# Shaping a nanobody interface with phosphoribosyl-AMP cyclohydrolase

The target is phosphoribosyl-AMP cyclohydrolase from Candidatus Aquicultor secundus.

Target sequence: MQILEELKFDSNGLIPAIIQEVGTNEILMVAYMNKESVKKTIETGRTWFWSRSRQQYWCKGDTSGHIQNVKEIRYDCDADALLVLVEQVGVACHTGHKSCFFRAIDTTTGESVKIADPEITTL

Starting nanobody (VHH), numbered sequentially rather than by an antibody scheme: QVQLVESGGGSVQPGGSLRLSCVVSGYTLSNFDVGWFRQVPGKGLEWVSGILAAVGLAYYADSVKGRFTISQDNAKNTVYLQMNSLKPEDTAMYYCAALLYTDSPTDPATYWGKGTQVTVSS

This is the structural model for those sequences.
């Protein structure tokens, strides 16, 4: 797959992937991929990441059912970061929040502010 | 260090019920996403149900909605799968799996149990 040769992986063989929800444009999470997980993501249409601590691939939502269906993959001008546009089933964060970016830093005080609540189960 | 132990499998007649348990050790249950998978010999794993144990948010495969209920007991560090209205096609080895987030939400680790057999037959 020619694109894998054009992407720039860091010294640990990793590229950051920013995951964005189609429609809402919400940034859901950031995680890391290696060459094989980028290949798996393209081939399966599901977001596949690399776990450094476990030396394992993981497919987002395989355990919980909150999967991410890939609709588009973009890469930045330096080819060292990915933007992956997904249809998100359920929530992206294990905390129950739609996005892992549910806390903000107040730029006046430097204090942490929660900007979203976790979702409650709906059938 | 992290271990998952399934129990509660067995044989039942169609229409019967079973409750599977997955006891998680090593970390408090809220550090995990927990899922149930099943496998019929010669076929791949099928995801059945999952729960975000941090908040108790449950999700189900279409084939089991309305019949199966996933739940948790934090005091016992245990996830349950209540299986009602069982059908012969629910016959499978059932596995729990858990995704641990203690190191990083972007660098989790997956753990698997050894499985418990469910057989639904007349």
């Amino acid at each position: 797959m020619q694109i894998l040769e054009e992407l720039k992986f860091d010294s640990n063989g990793l590229i950051p992937a920013i995951i964005q929800e189609v429609g809402t444009n919400e940034i859901l999470m950031v995680a890391y991929m290696n060459k094989e997980s980028v290949k798996k993501t393209i081939e399966t249409g599901r977001t596949w990441f690399w776990s450094r601590s476990r030396q394992q691939y993981w497919c987002k939502g395989d355990t919980s059912g909150h999967i991410q269906n890939v609709k588009e993959i973009r890469y930045d001008c330096d080819a060292d970061a990915l933007l992956v546009l997904v249809e998100q089933v359920g929530v992206a964060c294990h905390t129950g929040h739609k996005s892992c970016f549910f806390r903000a830093i107040d730029t006046t005080t430097g204090e942490s502010v929660k900007i979203a609540d976790p979702e409650i189960t709906t059938l | 260090q992290v271990q998952l132990v399934e129990s509660g499998g067995g044989s039942v007649q169609p229409g019967g019920s079973l409750r599977l348990s997955c006891v998680v050790s090593g970390y408090t249950l809220s550090n995990f996403d927990v899922g149930w998978f099943r496998q019929v010999p010669g076929k791949g794993l099928e995801w059945v149900s999952g729960i975000l144990a941090a908040v108790g948010l449950a999700y189900y495969a279409d084939s089991v909605k309305g019949r199966f209920t996933i739940s948790q007991d934090n005091a016992k560090n245990t996830v349950y799968l209540q299986m009602n209205s069982l059908k012969p096609e629910d016959t499978a080895m059932y596995y729990c799996a858990a995704l641990l987030y203690t190191d990083s939400p972007t660098d989790p680790a997956t753990y698997w149990g050894k499985g418990t057999q469910v057989t639904v037959s007349s």

All structures and binding effects here are computed predictions, so experiments might show something different.

## CDR2 and the residues facing the target's Thr63 loop

Trial 1 makes the change A58H, which is predicted to impair binding. Ala58, in the binder's CDR2, only grazes target Thr121. With the larger histidine ring there, the nanobody cannot be placed reliably on the target, so no new contacts are available to explain the loss. The starting sequence remains the best design so far.

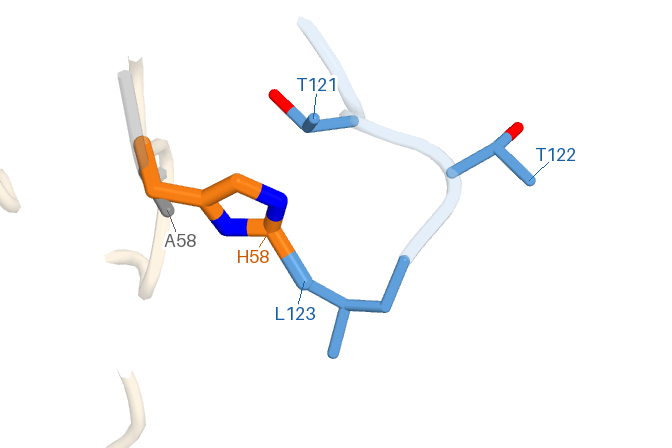
A58H is shown near target Thr121, Thr122 and Leu123, with the old side chain in gray, the new one in orange and target residues in blue. Throughout, dashed lines are the polar contacts of just the one model drawn; the text goes by what most predictions agree on, which may be fewer bonds.

In trial 2, G50P + T110S is expected to reduce affinity greatly. Binder Gly50 in CDR2 lightly touches target Thr63 and Ser64, while Thr110 in CDR3 brushes target Gln56. The variant has no dependable bound structure. Proline restricts the backbone far more than glycine does, making it the likelier cause, but the two changes are not tested separately. Both are dropped.

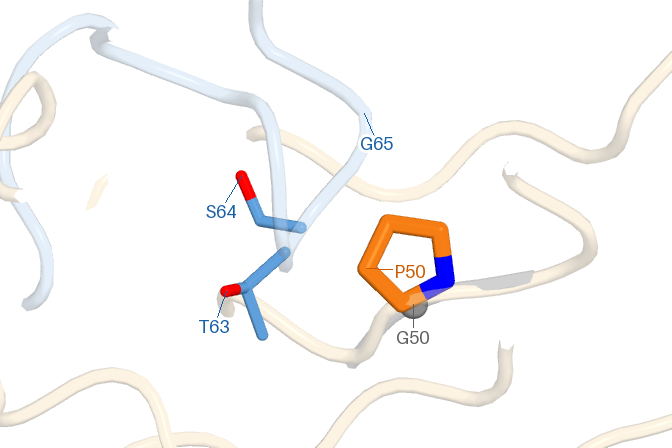
G50P is laid onto the earlier design's pose beside target Thr63, Ser64 and Gly65.

Trial 3 tests V34Y, and this is predicted to impair binding severely. Val34 in CDR1 makes only marginal contact with target Thr63, and the tyrosine variant's placement is uncertain. This position usually points into a nanobody's core, so a large aromatic ring may disturb the structure that supports the binding surface. Valine stays.

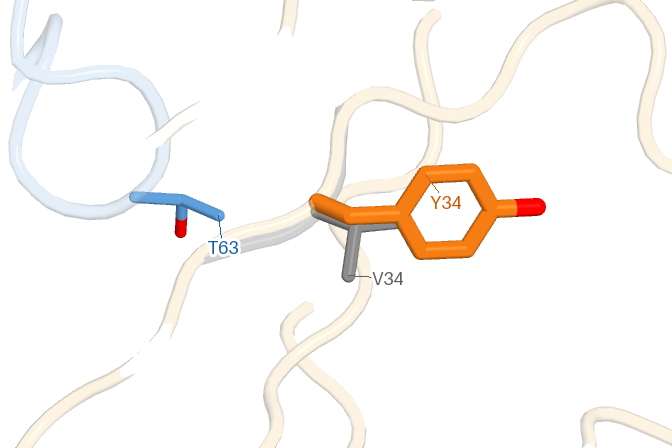
V34Y appears with target Thr63, superimposed on the earlier design's pose.

The pair in trial 4, G35N + P105T, is expected to reduce affinity sharply. Gly35 in CDR1 lies just within reach of target Thr63, and Pro105 in CDR3 skims target Trp58 and His94. No convincing complex emerges for the variant. Asparagine may crowd the space that glycine leaves open, or losing proline may loosen CDR3. Neither change is kept.

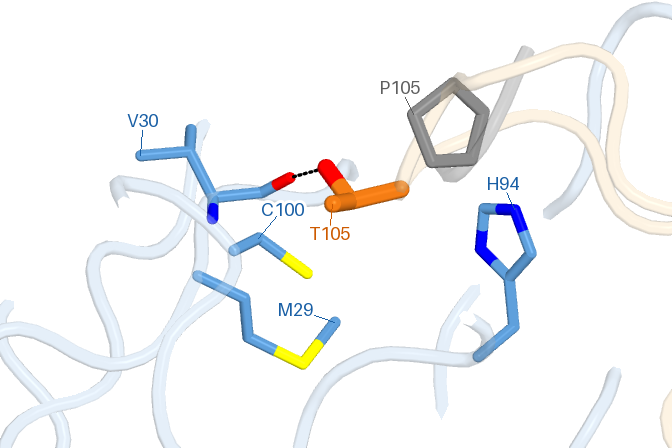
P105T is drawn with target Met29, Val30, His94 and Cys100.

L57K, the change in trial 5, is predicted to impair binding. Leu57 in CDR2 rests against target His66, Val91 and Thr121. Lysine keeps the His66 and Thr121 contacts and forms a salt bridge with target Glu119, but loses Val91. Elsewhere, binder Tyr59 gains contact with target Gly90, while binder Val55 parts from target Thr95. A salt bridge competes with water for its charged groups, and here it apparently does not repay the lost nonpolar packing. Leucine is retained.

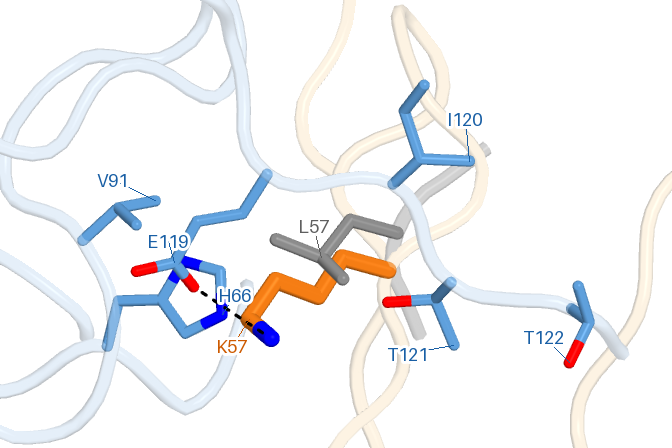
L57K is shown among target His66, Val91, Glu119 and Thr121.

Trial 6 introduces G50L alone, which is expected to reduce affinity by a wide margin. Where binder Gly50 sits lightly against target Thr63 and Ser64, leucine adds a branched side chain, and the model no longer settles on a binding mode. Glycine's sparse contacts therefore need not indicate a cavity to fill: its lack of a side chain may be what lets the target loop approach. The change is discarded.

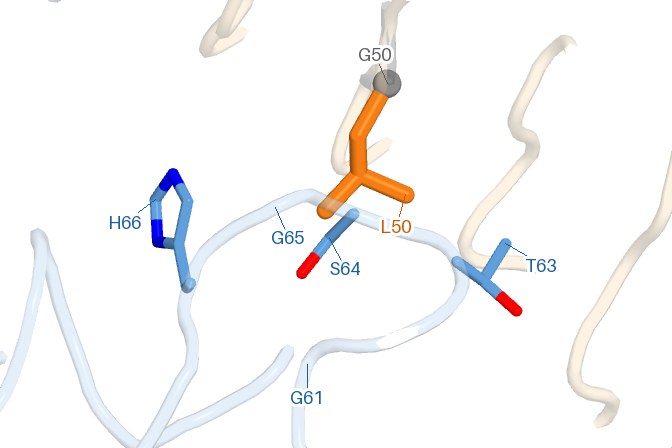
G50L is overlaid on the earlier design's pose with target Gly61, Thr63, Ser64, Gly65 and His66.

In trial 7, L52G is predicted to impair binding. Leu52 in CDR2 lies against target His66, a residue also contacted by binder Leu57 and Tyr59. The variant's contacts cannot be assigned with confidence, but removing the side chain plausibly takes away part of the packing around this histidine and makes CDR2 more flexible. Leu52 stays.

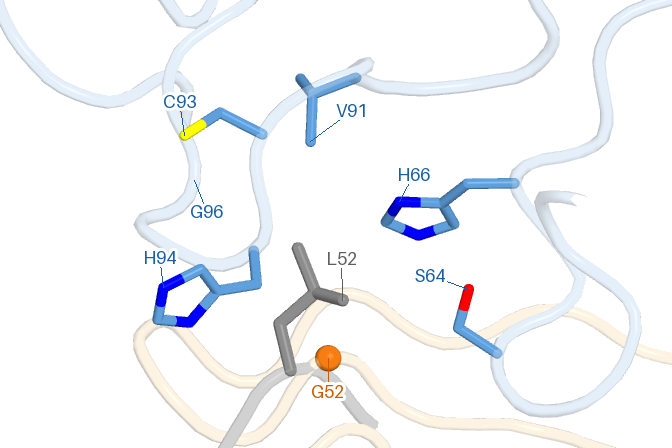
L52G is seen with target Ser64, His66, Val91 and His94.

Trial 8 combines V55L + A109R and is expected to reduce affinity substantially. Val55 in CDR2 meets target Thr95 and Gly96, and Ala109 in CDR3 sits against target Arg54. Both replacements are larger, and the variant lacks a reliable pose. Crowding at either site, or repulsion between the two arginines, could be responsible. The pair is set aside.

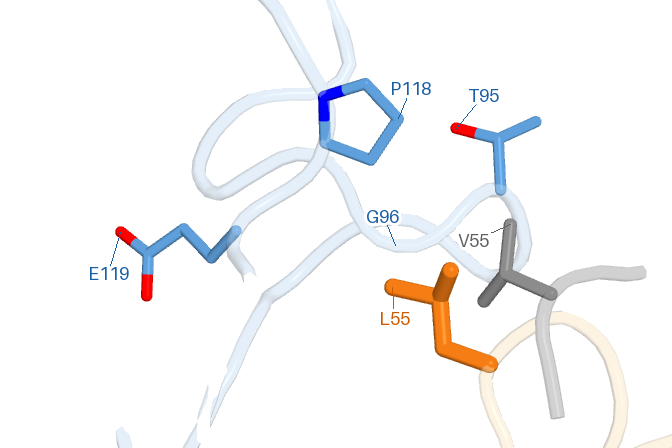
V55L is pictured near target Thr95, Gly96, Pro118 and Glu119.

G35A + G56A, in trial 9, is predicted to impair binding strongly. Binder Gly35 grazes target Thr63, and the backbone of Gly56 in CDR2 hydrogen-bonds to target Thr121. Adding just a methyl group at each site leaves the bound arrangement uncertain. Both variants that replace Gly35 fare badly, which suggests limited room there, although each carries a second change. Gly56 may also need a backbone conformation that alanine disfavors. Both glycines remain.

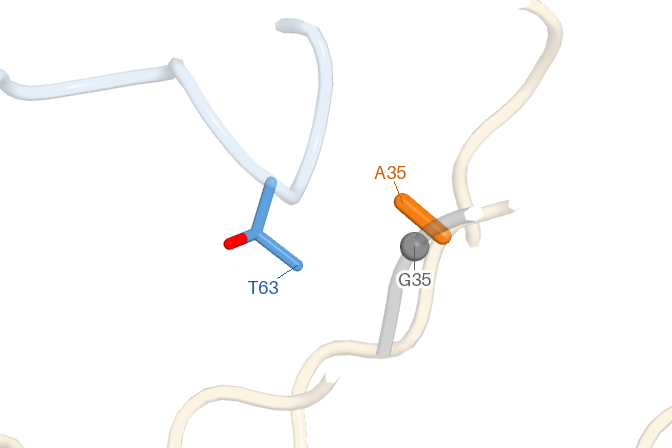
G35A is shown beside target Thr63.

Trial 10 tries G50Y, which is expected to reduce affinity greatly. The light contact of binder Gly50 with target Thr63 and Ser64 gives way to a complex that cannot be modelled confidently. An aromatic side chain thus fares like the aliphatic leucine, pointing to size as the shared problem. The starting sequence is still the best design so far.

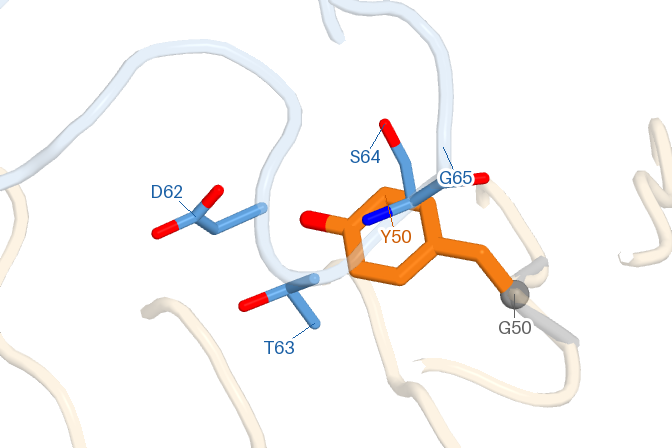
G50Y is placed on the earlier design's pose alongside target Asp62, Thr63, Ser64 and Gly65.

## CDR3 near target Trp58, Thr63 and His94

In trial 11, L99D + D103L is predicted to improve binding. Both positions lie in CDR3. Leu99 only brushes target Trp58 and Thr63, whereas Asp99 sits against Thr63 and hydrogen-bonds to it. Asp103 has a glancing contact with target Ser53, and Leu103 has no lasting partner. Nearby, binder Asp107 gains a hydrogen bond from its backbone to target Arg54, while losing its bonds to the backbone of target Arg52 and Ser53 and its packing against Ser53.

A carboxylate is a good acceptor for a threonine hydroxyl, so Asp99 offers the more visible explanation, though its effect is not isolated. Both changes enter the best design so far.

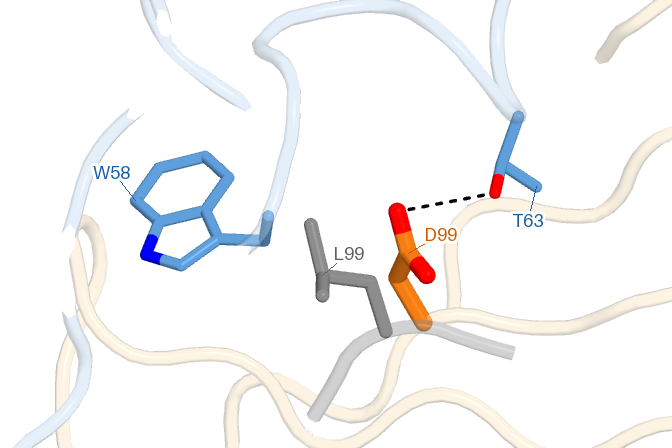
L99D is drawn with target Trp58 and Thr63.

Trial 12 adds P105R and is expected to enhance affinity. Pro105 in CDR3 scarcely reaches target His94, but Arg105 packs against it. Arginine's long chain and flat guanidinium group can lie along a histidine ring, so the gain probably reflects fuller contact with a residue that binder Tyr101 also touches. Arg105 is carried forward.

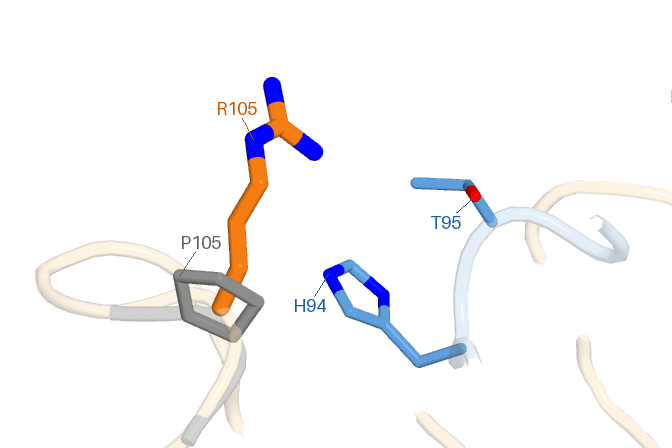
P105R appears next to target His94 and Thr95.

## Along the target loop from Thr63 to His66

Trial 13 pairs G50S + L100D, a combination predicted to impair binding severely. Binder Gly50 still skims target Thr63 and Ser64, and Leu100 in CDR3 has no consistent target contact. The variant yields no trustworthy pose. The result fits the idea that position 50 has no room even for serine, but a new charge beside Asp99 could also disturb CDR3. Neither change is adopted.

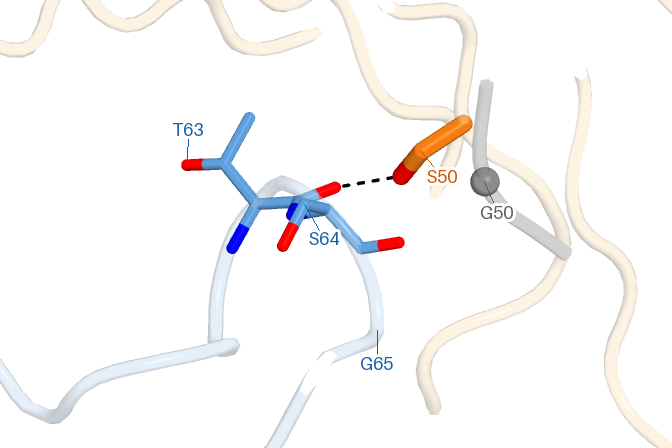
G50S is shown with target Thr63, Ser64 and Gly65.

The change in trial 14, Y59M, is expected to enhance affinity. In the best design so far, Tyr59 in CDR2 contacts target His66 and Val89. Methionine keeps both and restores a contact with target Gly65 that tyrosine makes in the starting design. Its flexible, nonpolar chain may follow this loop surface more closely than a rigid ring can. Met59 is kept.

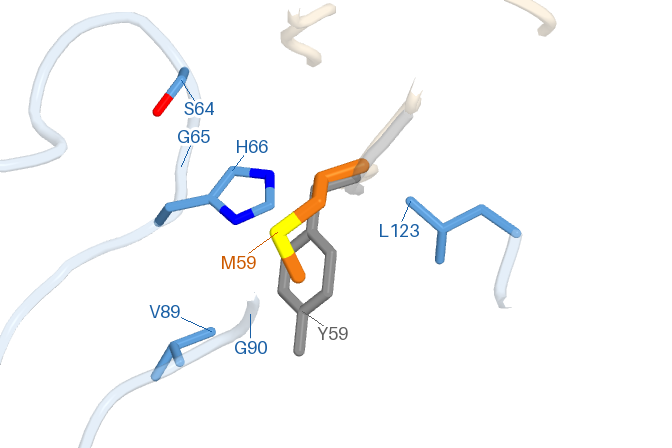
Y59M is seen among target Gly65, His66, Val89 and Gly90.

## The target's C-terminal tail and the surface from Phe49 to Trp58

In trial 15, A58R + D107L is predicted to improve binding. Ala58 in CDR2 has only a faint contact with target Leu123. Arg58 lies against target Thr122 and forms a backbone-to-backbone hydrogen bond with Leu123. In CDR3, Asp107 hydrogen-bonds to target Ser51 and Ser53 and rests on Ser51. Leu107 gives up those bonds but packs against target Phe49, Trp50, Ser51 and Trp58, with its backbone bonded to target Arg54. Binder Asp99 also gains a hydrogen bond to target Trp58.

These target strands are rich in aromatic residues and plausibly suit leucine better than a charged aspartate. Since both sites gain contacts, neither change can take the credit alone, and both join the best design so far.

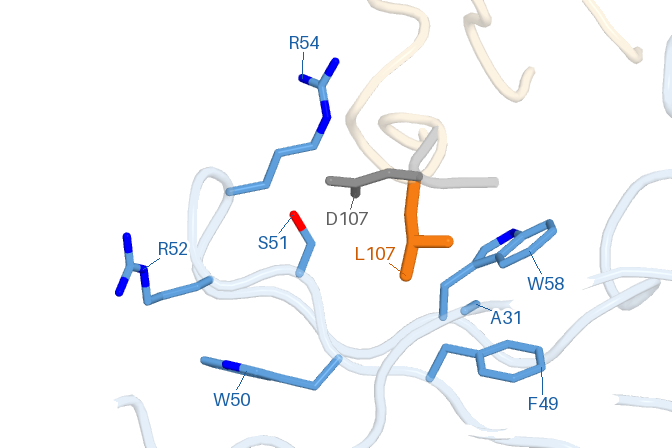
D107L is pictured with target Phe49, Trp50, Ser51, Arg54 and Trp58.

Trial 16 tests L103N, which is expected to leave affinity about the same. Neither leucine nor asparagine at this CDR3 position holds a steady contact with the target, although binder Leu57 loses contact with target Leu123 in the variant. The tolerance suggests that the gain in trial 11 does not depend on a nonpolar side chain at position 103. Leu103 stays.

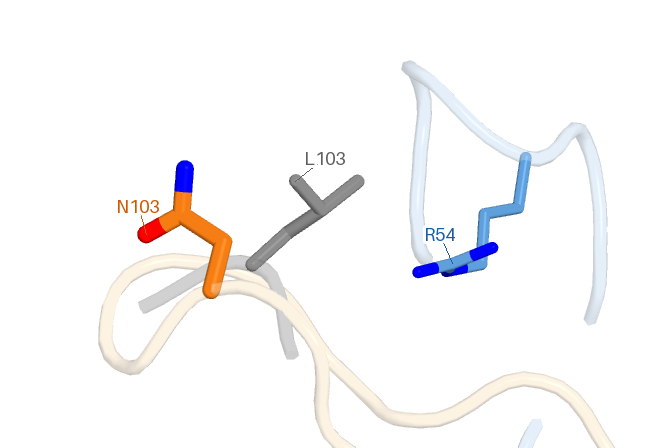
L103N is drawn with target Arg54.

## The whole interface

The best design overall comes from trial 15 and carries A58R + Y59M + L99D + D103L + P105R + D107L. Together these changes are predicted to improve binding greatly over the start, and the interface is modelled with confidence.

Final sequence: QVQLVESGGGSVQPGGSLRLSCVVSGYTLSNFDVGWFRQVPGKGLEWVSGILAAVGLRMYADSVKGRFTISQDNAKNTVYLQMNSLKPEDTAMYYCAADLYTLSRTLPATYWGKGTQVTVSS

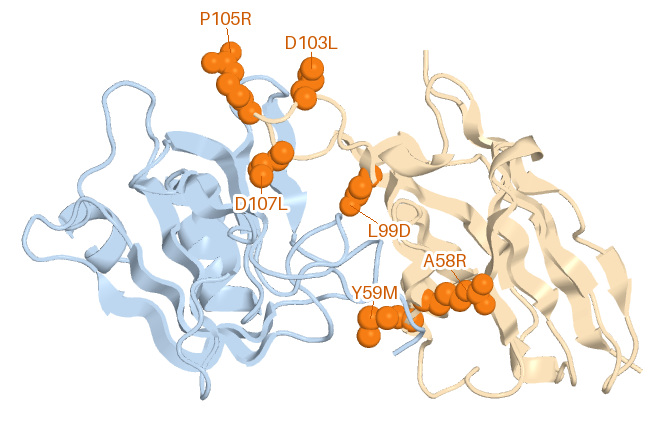
The whole final complex shows the target in pale blue and the binder in pale orange, with side chains that differ from the start as orange spheres.

The predictions favor a close fit around the target loop from Thr63 to His66. Binder Asp33 and the framework aromatics Phe37 and Trp47 hold this loop, with Trp47 hydrogen-bonded to the Thr63 backbone, though none of the three is varied. Nonpolar Leu52, Leu57 and Met59 surround target His66, and binder Val55 meets target Thr95. Binder Leu57, Arg58 and Tyr60 engage the target's tail.

In CDR3, the favored design has a hydrogen-bond acceptor at position 99 for target Thr63 and Trp58, a long arginine at 105 near target His94, and a nonpolar side chain at 107 for the aromatic strands. Support for positions 58, 99 and 107 comes from paired changes. Arg105 is tested alone, but Tyr101 is the residue that steadily contacts His94 in the final model. Position 103 accepts either leucine or asparagine.

The predictions disfavor bulk at binder positions 34 and 50, removal of the Leu52 side chain, lysine at 57 and histidine at 58. Less directly, they argue for keeping Gly35 and Gly56. Above all, they favor leaving room for the target's Thr63 loop while maintaining nonpolar packing around His66.